Scientist: Which surface does this minibinder cover on its target, a DUF3052 domain-containing protein from Thermaceae?

Target: MLTIYPIDKIPLRYGSRALVLNAPAGYLESLQAAAQGVELPRRPTVSEASCDVVEVFVRSEAELRAALPAALAALKPGGQFWIAYPRRLDNEMHRDTAWNVVFKEGLRVVTVVVLDAEWQAIRFRPIGKGKPRAR

Starting binder: VSFLQAFLEYFRRNFRRITRGDDHRHHFHFDDDSITFDGDDDDDDTWQYFFRQFLKHFARFRRRERQ

Modelled complex:
Amino acid sequence: MLTIYPIDKIPLRYGSRALVLNAPAGYLESLQAAAQGVELPRRPTVSEASCDVVEVFVRSEAELRAALPAALAALKPGGQFWIAYPRRLDNEMHRDTAWNVVFKEGLRVVTVVVLDAEWQAIRFRPIGKGKPRAR
Amino acid sequence: VSFLQAFLEYFRRNFRRITRGDDHRHHFHFDDDSITFDGDDDDDDTWQYFFRQFLKHFARFRRRERQ
């Protein structure tokens, strides 16, 4: 059973840019079917913070650490940042310390959602590239 | 038991204690398959602390369920 882009939870307007890293099979096709005029860059280009939505699929802490720098660099100020991970209890993302790399970036939890039988996701409030932090 | 289901149970049992009794429940939006926080910065630190406590709880729950 394929995972379908949750357009009702992660809406995309016409002309939006969406970067989806490590997407499961059929996911990008379902995104294109659900939303018109969405640009799907093949990879983050030239350190541009241009994506309205960044979504990262990870099955392990190592995958998260590997993807996180490029994913955050691609995110537009005020854009949506999502990390999707497996629901099954025995996955690494349910470990005590798996999320420490995200918290070290100062990302803050906004939404917890079930995507389907296989996947769940967390939306984080972004730290925009070059955005000043209040003291 | 799913992550979200465990979170809802943890929330119901612990939210008042962890948030010092203040009723900030109007900042939380619940569906069958999601929970969203839309509170301001003052409430946000409490939410982040609560969520991290839940992650520790769920990690212990997960270990017990494996056996």

Colleague: A valine-rich strand and the helices and loops beside it. The binder's second strand pairs with the backbone of target V110 to V114, its first helix lies alongside, and its third covers target L89, H94, W99 and F103. Apart from the target's K9, residues numbered up to 67 are the binder's and higher ones the target's. All structures and outcomes here are computed, so experiments might disagree.

Scientist: Will the target be bound less tightly after F51W/R62M, in the third helix?

Colleague: Yes, far less tightly, by prediction. W51 keeps phenylalanine's contacts with target V109, V112 and I122 and adds W99 and F103, while M62 trades H94 for L89. The binder shifts and F3 loses V112 and Q120, perhaps because the larger ring wedges the surfaces apart.

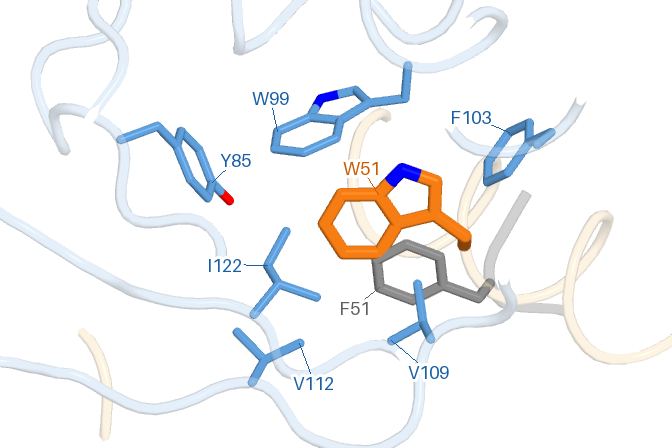
F51W near target W99, F103, V109, V112 and I122, with the old side chain gray, the new one orange and target residues blue. In every panel, a dashed line is a polar contact in that particular model; the text counts only contacts that most of the models share.

Scientist: What's F3L/A59G likely to do to binding?

Colleague: Likely diminish it greatly. In the first helix, L3 keeps target Q120 and finds Y85, but gives up the ring's contacts with H94 and V112. G59 loses alanine's contact with D96, and glycine may also loosen the third helix.

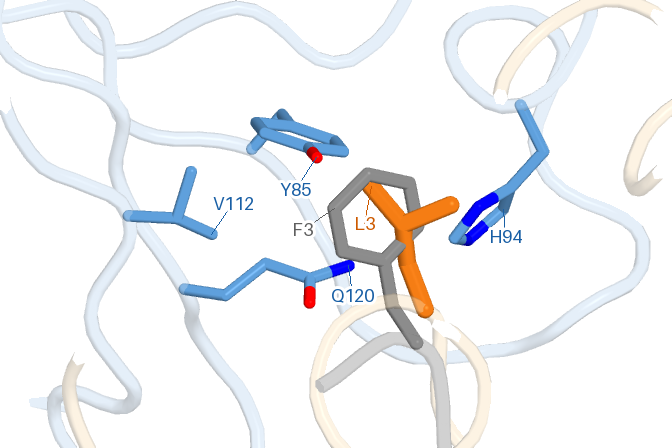
F3L with target Y85, H94, V112 and Q120.

Scientist: Does L55A/R63I, in the third helix, improve recognition?

Colleague: No, predicted recognition worsens sharply. L55 rests against target W99 and F103, which alanine cannot reach, and the binder moves, loosening its first helix's contacts. Neither residue at 63 makes a lasting contact, so I suspect the missing leucine.

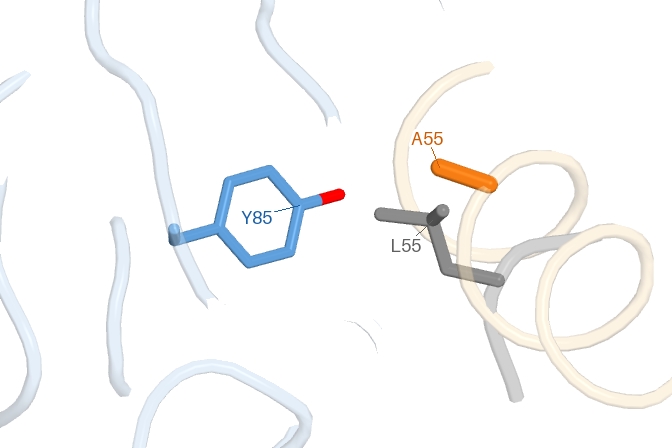
L55A near target Y85, with the old binder laid onto the new pose.

Scientist: What does F3M/T36P do to affinity?

Colleague: It lowers predicted affinity a great deal, leaving no reliable placement. Methionine replaces the ring against target H94, V112 and Q120. T36 only grazes V110 and T111, but proline lacks a backbone NH and could distort the pairing strand.

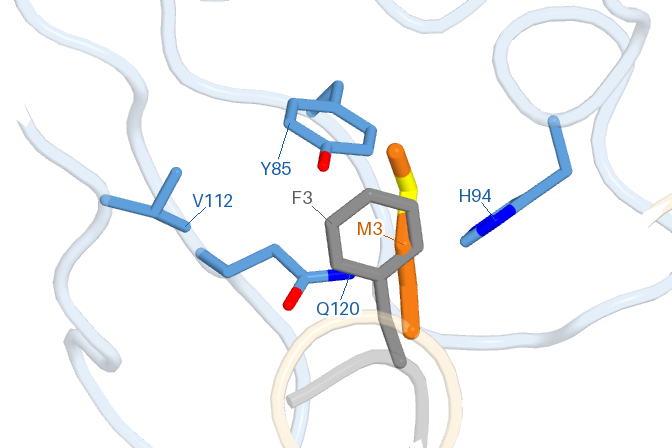
F3M with target Y85, H94, V112 and Q120.

Scientist: Does the binder bind better with L4F/Q48H/R62L?

Colleague: Yes, better in the predictions, so this becomes the incumbent. F4 keeps leucine's contact with target V114. H48 retains R108 and reaches F103, though glutamine's hydrogen bond to the V109 backbone goes. L62 covers L89 and H94 and removes a positive charge near R95. Less repulsion plausibly helps, but the swaps share the credit.

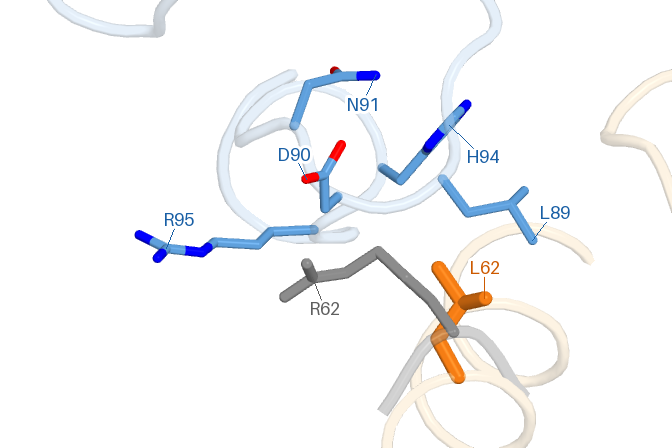
R62L with target L89, H94 and R95.

Scientist: Does D38S/L55R/K56R make it stick better?

Colleague: No, predicted binding is much worse, with no dependable arrangement. Loop residue D38 has no stable contact to lose. In the incumbent, L55 meets target D96, W99 and F103, and K56 meets D96. I can't tell which swap is responsible.

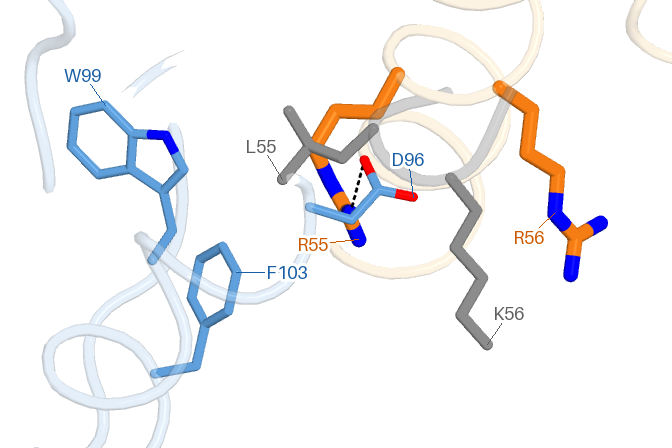
L55R/K56R with target D96, W99 and F103.

Scientist: Will the target be held less tightly after F7M/D44E/F51K?

Colleague: Yes, far less in the model, which cannot settle on a complex. F7, in the first helix, just brushes target V112, and loop residue D44 forms a salt bridge with R125. F51K is my suspect, since it puts a charge where a ring sits among F103, V109, V112 and I122.

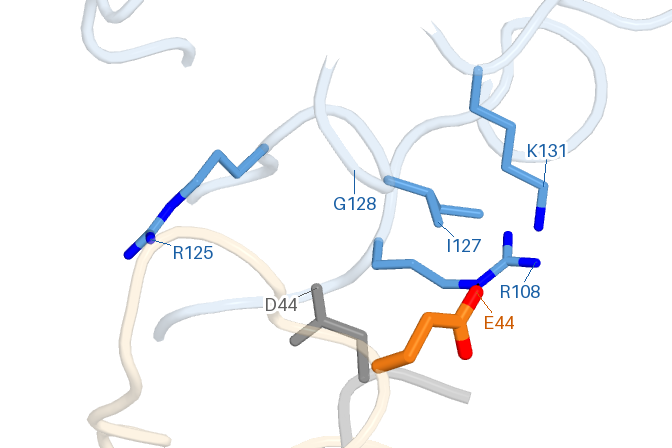
D44E with target R108 and R125.

Scientist: What's F58G/L62I likely to do?

Colleague: Likely weaken binding greatly. F58 and L62 both cover target L89 and H94 from the third helix. Glycine offers no side chain, I62 merely skims R87, and the binder slips. Uncovering that patch probably costs more than F4's new contacts with V112 and V113 repay.

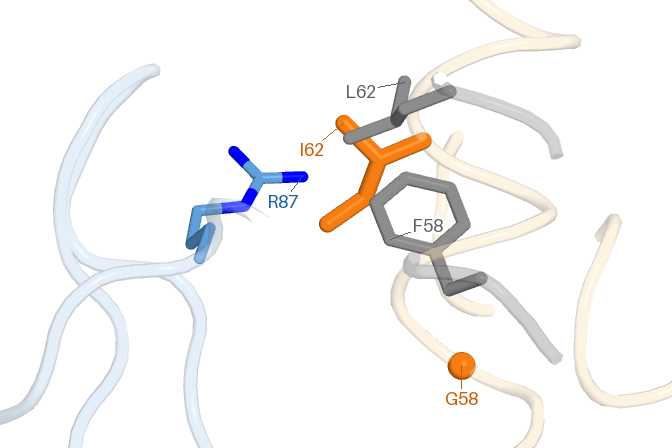
F58G/L62I near target R87, with the old binder laid onto the new pose.

Scientist: Does V1Q/D33N improve recognition?

Colleague: No, predicted recognition is about the same, so the incumbent stays. The binder's tip loses a faint contact with target L89. In the loop before the pairing strand, N33 drops the salt bridge to K9 but keeps the backbone hydrogen bond and packing with V114. That bridge seems dispensable.

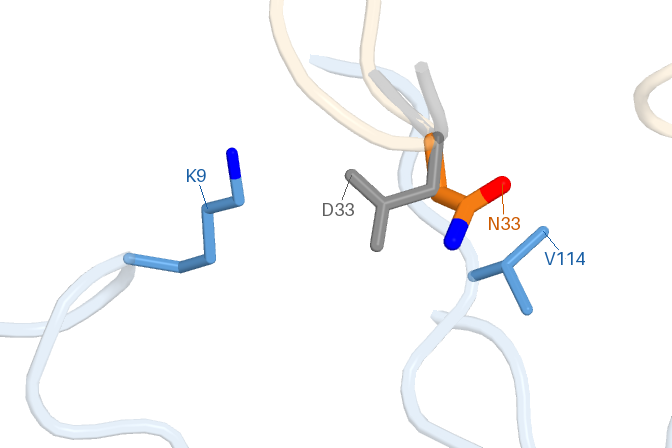
D33N with target K9 and V114.

Scientist: What does D31N/L55M do to affinity?

Colleague: It lowers expected affinity steeply. D31, in the first strand, has only a marginal contact with target K9 to lose. M55 leaves D96, W99 and F103 for Y85 and H94 as the binder repositions, and F3 loses H94 and Q120. Hydrophobicity alone seems insufficient at 55.

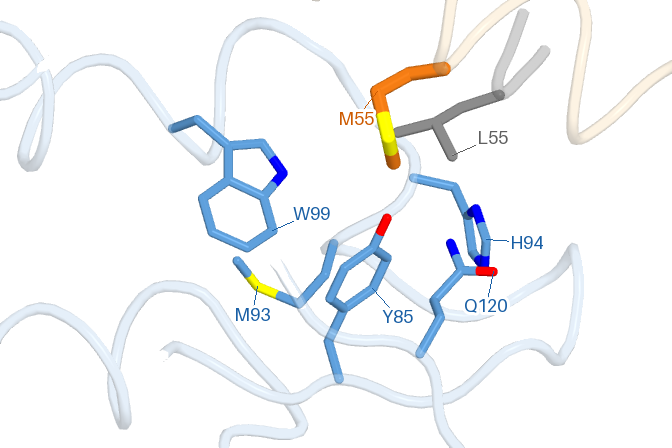
L55M with target Y85, H94 and W99, the old binder laid onto the new pose.

Scientist: Does it bind better with D33Q/D38G?

Colleague: No, much worse by prediction. Q33 keeps the backbone bond to target V114 but loses the packing there and the K9 bridge, while W47 comes away from V109. Neither residue at 38 holds the target, so any harm from glycine is presumably indirect, perhaps through a floppier loop.

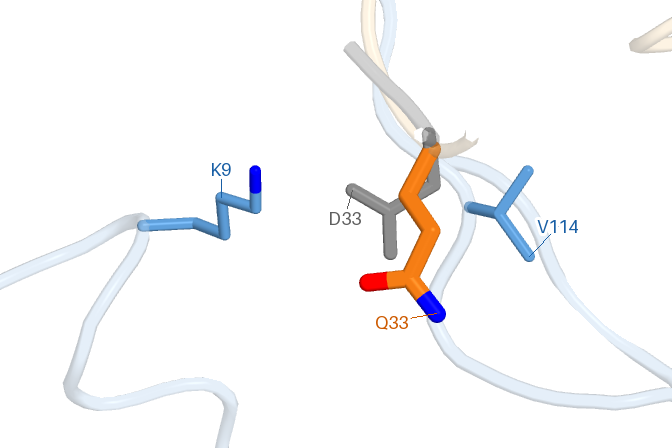
D33Q with target K9 and V114.

Scientist: Would F37L/D41P/L55R make it stick better?

Colleague: No, computed binding is far worse, without a credible placement. F37 pairs with the backbone of target V110, loop residue D41 lightly touches G128 and R133, and L55 faces W99 and F103. Proline might bend the loop unfavorably, but no swap is isolated.

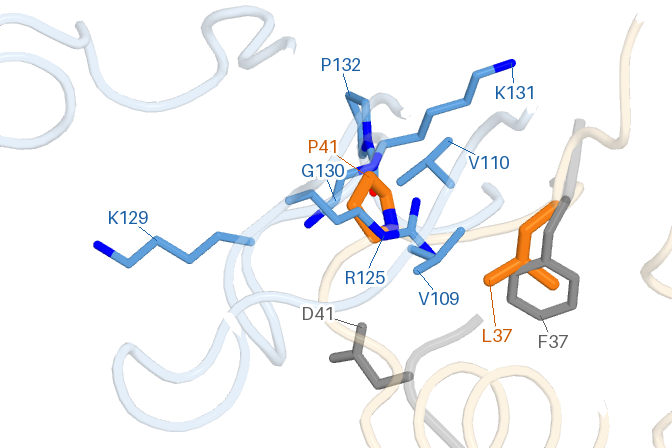
F37L/D41P near target V110, R125 and K129, with the variant laid onto the earlier design's pose.

Scientist: Will the target be bound less tightly after F4Y/F58L?

Colleague: Yes, much less in the predictions, and the fit is unresolved. Tyrosine adds a hydroxyl where F4 meets target V114, and leucine replaces the ring covering L89 and H94. Either could spoil the packing.

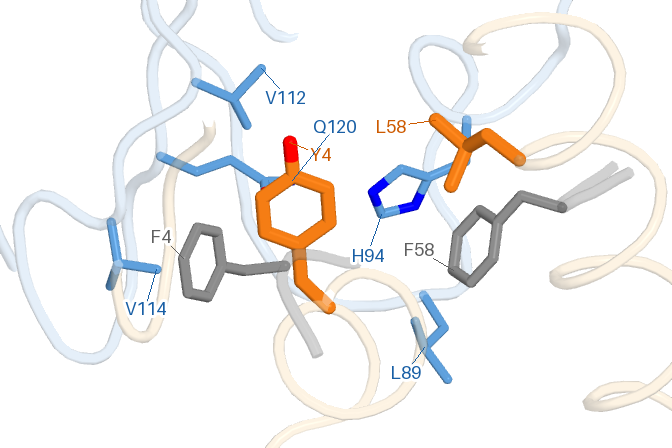
F4Y/F58L near target L89, H94 and V114, with the variant laid onto the earlier design's pose.

Scientist: What's W47F/L55R likely to do?

Colleague: Likely enhance binding, making this the incumbent. Early in the third helix, F47 gives up tryptophan's hydrogen bond to target V109 but lies across V109, V110 and V112. R55 loses F103, stays against W99 and hydrogen-bonds to the backbone of M93, R95 and D96, where carbonyl oxygens suit arginine. Since L55R also appears in two much poorer designs, the accompanying swaps seem to matter.

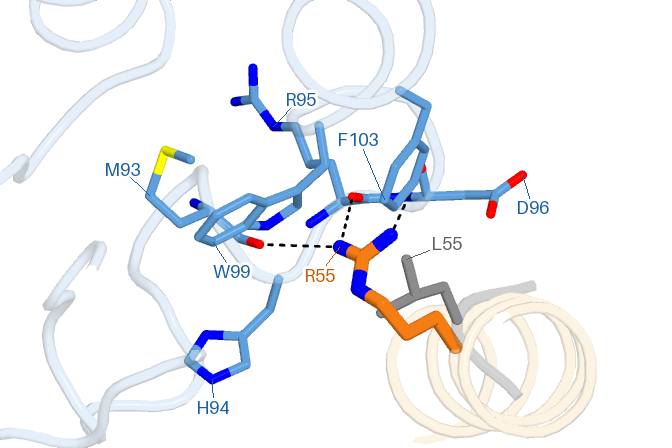
L55R with target M93, R95, D96 and W99.

Scientist: Does F3M/S34V improve recognition?

Colleague: No, modelled recognition worsens greatly, with no trustworthy complex. F3 meets target H94, and S34 meets V113 from the pairing strand. Every design replacing F3 has fared badly, suggesting the ring matters, though each carries another swap.

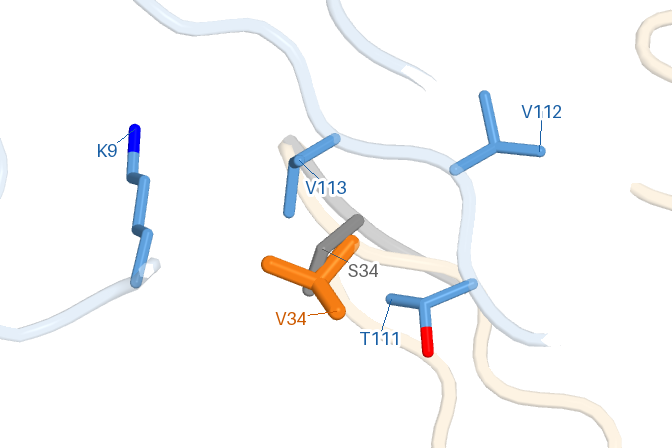
S34V with target K9, T111, V112 and V113.

Scientist: What does F37Y/K56E do to affinity?

Colleague: It raises predicted affinity, and both swaps carry forward. Y37 preserves the backbone bond to target V110, and E56, like the lysine, only grazes D96. Binder R63 gains a salt bridge with D96, which may help, but the swapped residues' own contacts don't explain the gain.

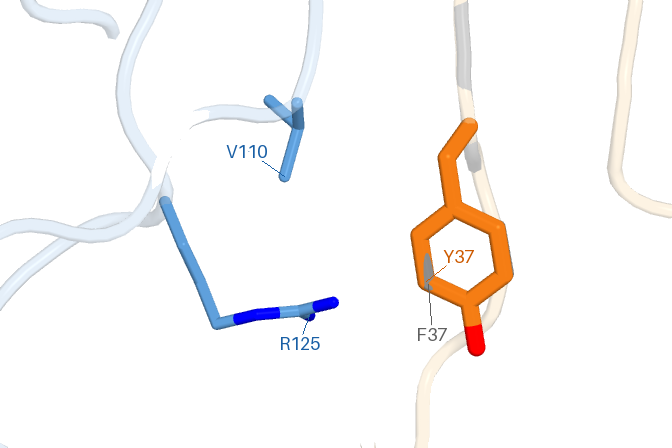
F37Y with target V110 and R125.

Scientist: Does it bind better with F47V/Y49Q?

Colleague: No, far worse by prediction, with no convincing placement. Both swaps remove third-helix rings, F47 from target V109, V110 and V112, and Y49 from R135. Valine is probably too short to span that stretch, though either loss could matter.

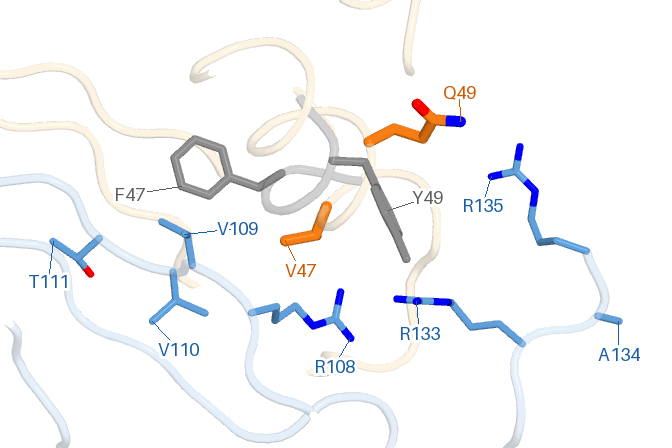
F47V/Y49Q with target V109, V110 and R135.

Scientist: Which design is best overall?

Colleague: The one carrying L4F/F37Y/W47F/Q48H/L55R/K56E/R62L. It is predicted to bind far better than the starting design, with a confidently modelled interface.

Final binder: VSFFQAFLEYFRRNFRRITRGDDHRHHFHFDDDSITYDGDDDDDDTFHYFFRQFREHFARFLRRERQ

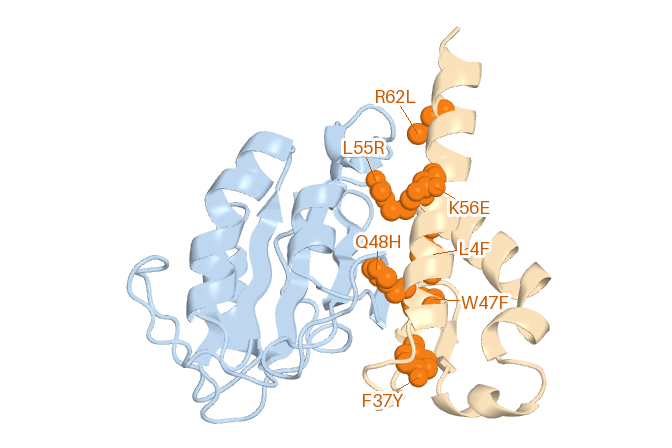
The whole final complex, with the target pale blue, the binder pale orange and side chains that differ from the start as orange spheres.

Scientist: So what does this target want from a binder?

Colleague: The predictions favor backbone pairing from binder positions 33, 35 and 37 to target V114, V112 and V110, with phenylalanines at 4, 47 and 51 covering the strand's valines. They also favor F3 against H94, H48 beside F103, and F58 and L62 over L89. Position 55 suits leucine against W99 and F103 or, alongside F47, arginine reaching the backbone around R95. At the rim, binder D42 and D45 meet the positive K129, R108 and R133, and R63 meets D96, while the K9 bridge looks optional.

They argue against shrinking the interface rings, putting tryptophan or lysine at 51 or alanine or methionine at 55, and introducing glycine or proline in or near the contacting segments. Because every design combines swaps, these preferences are inferences about individual positions.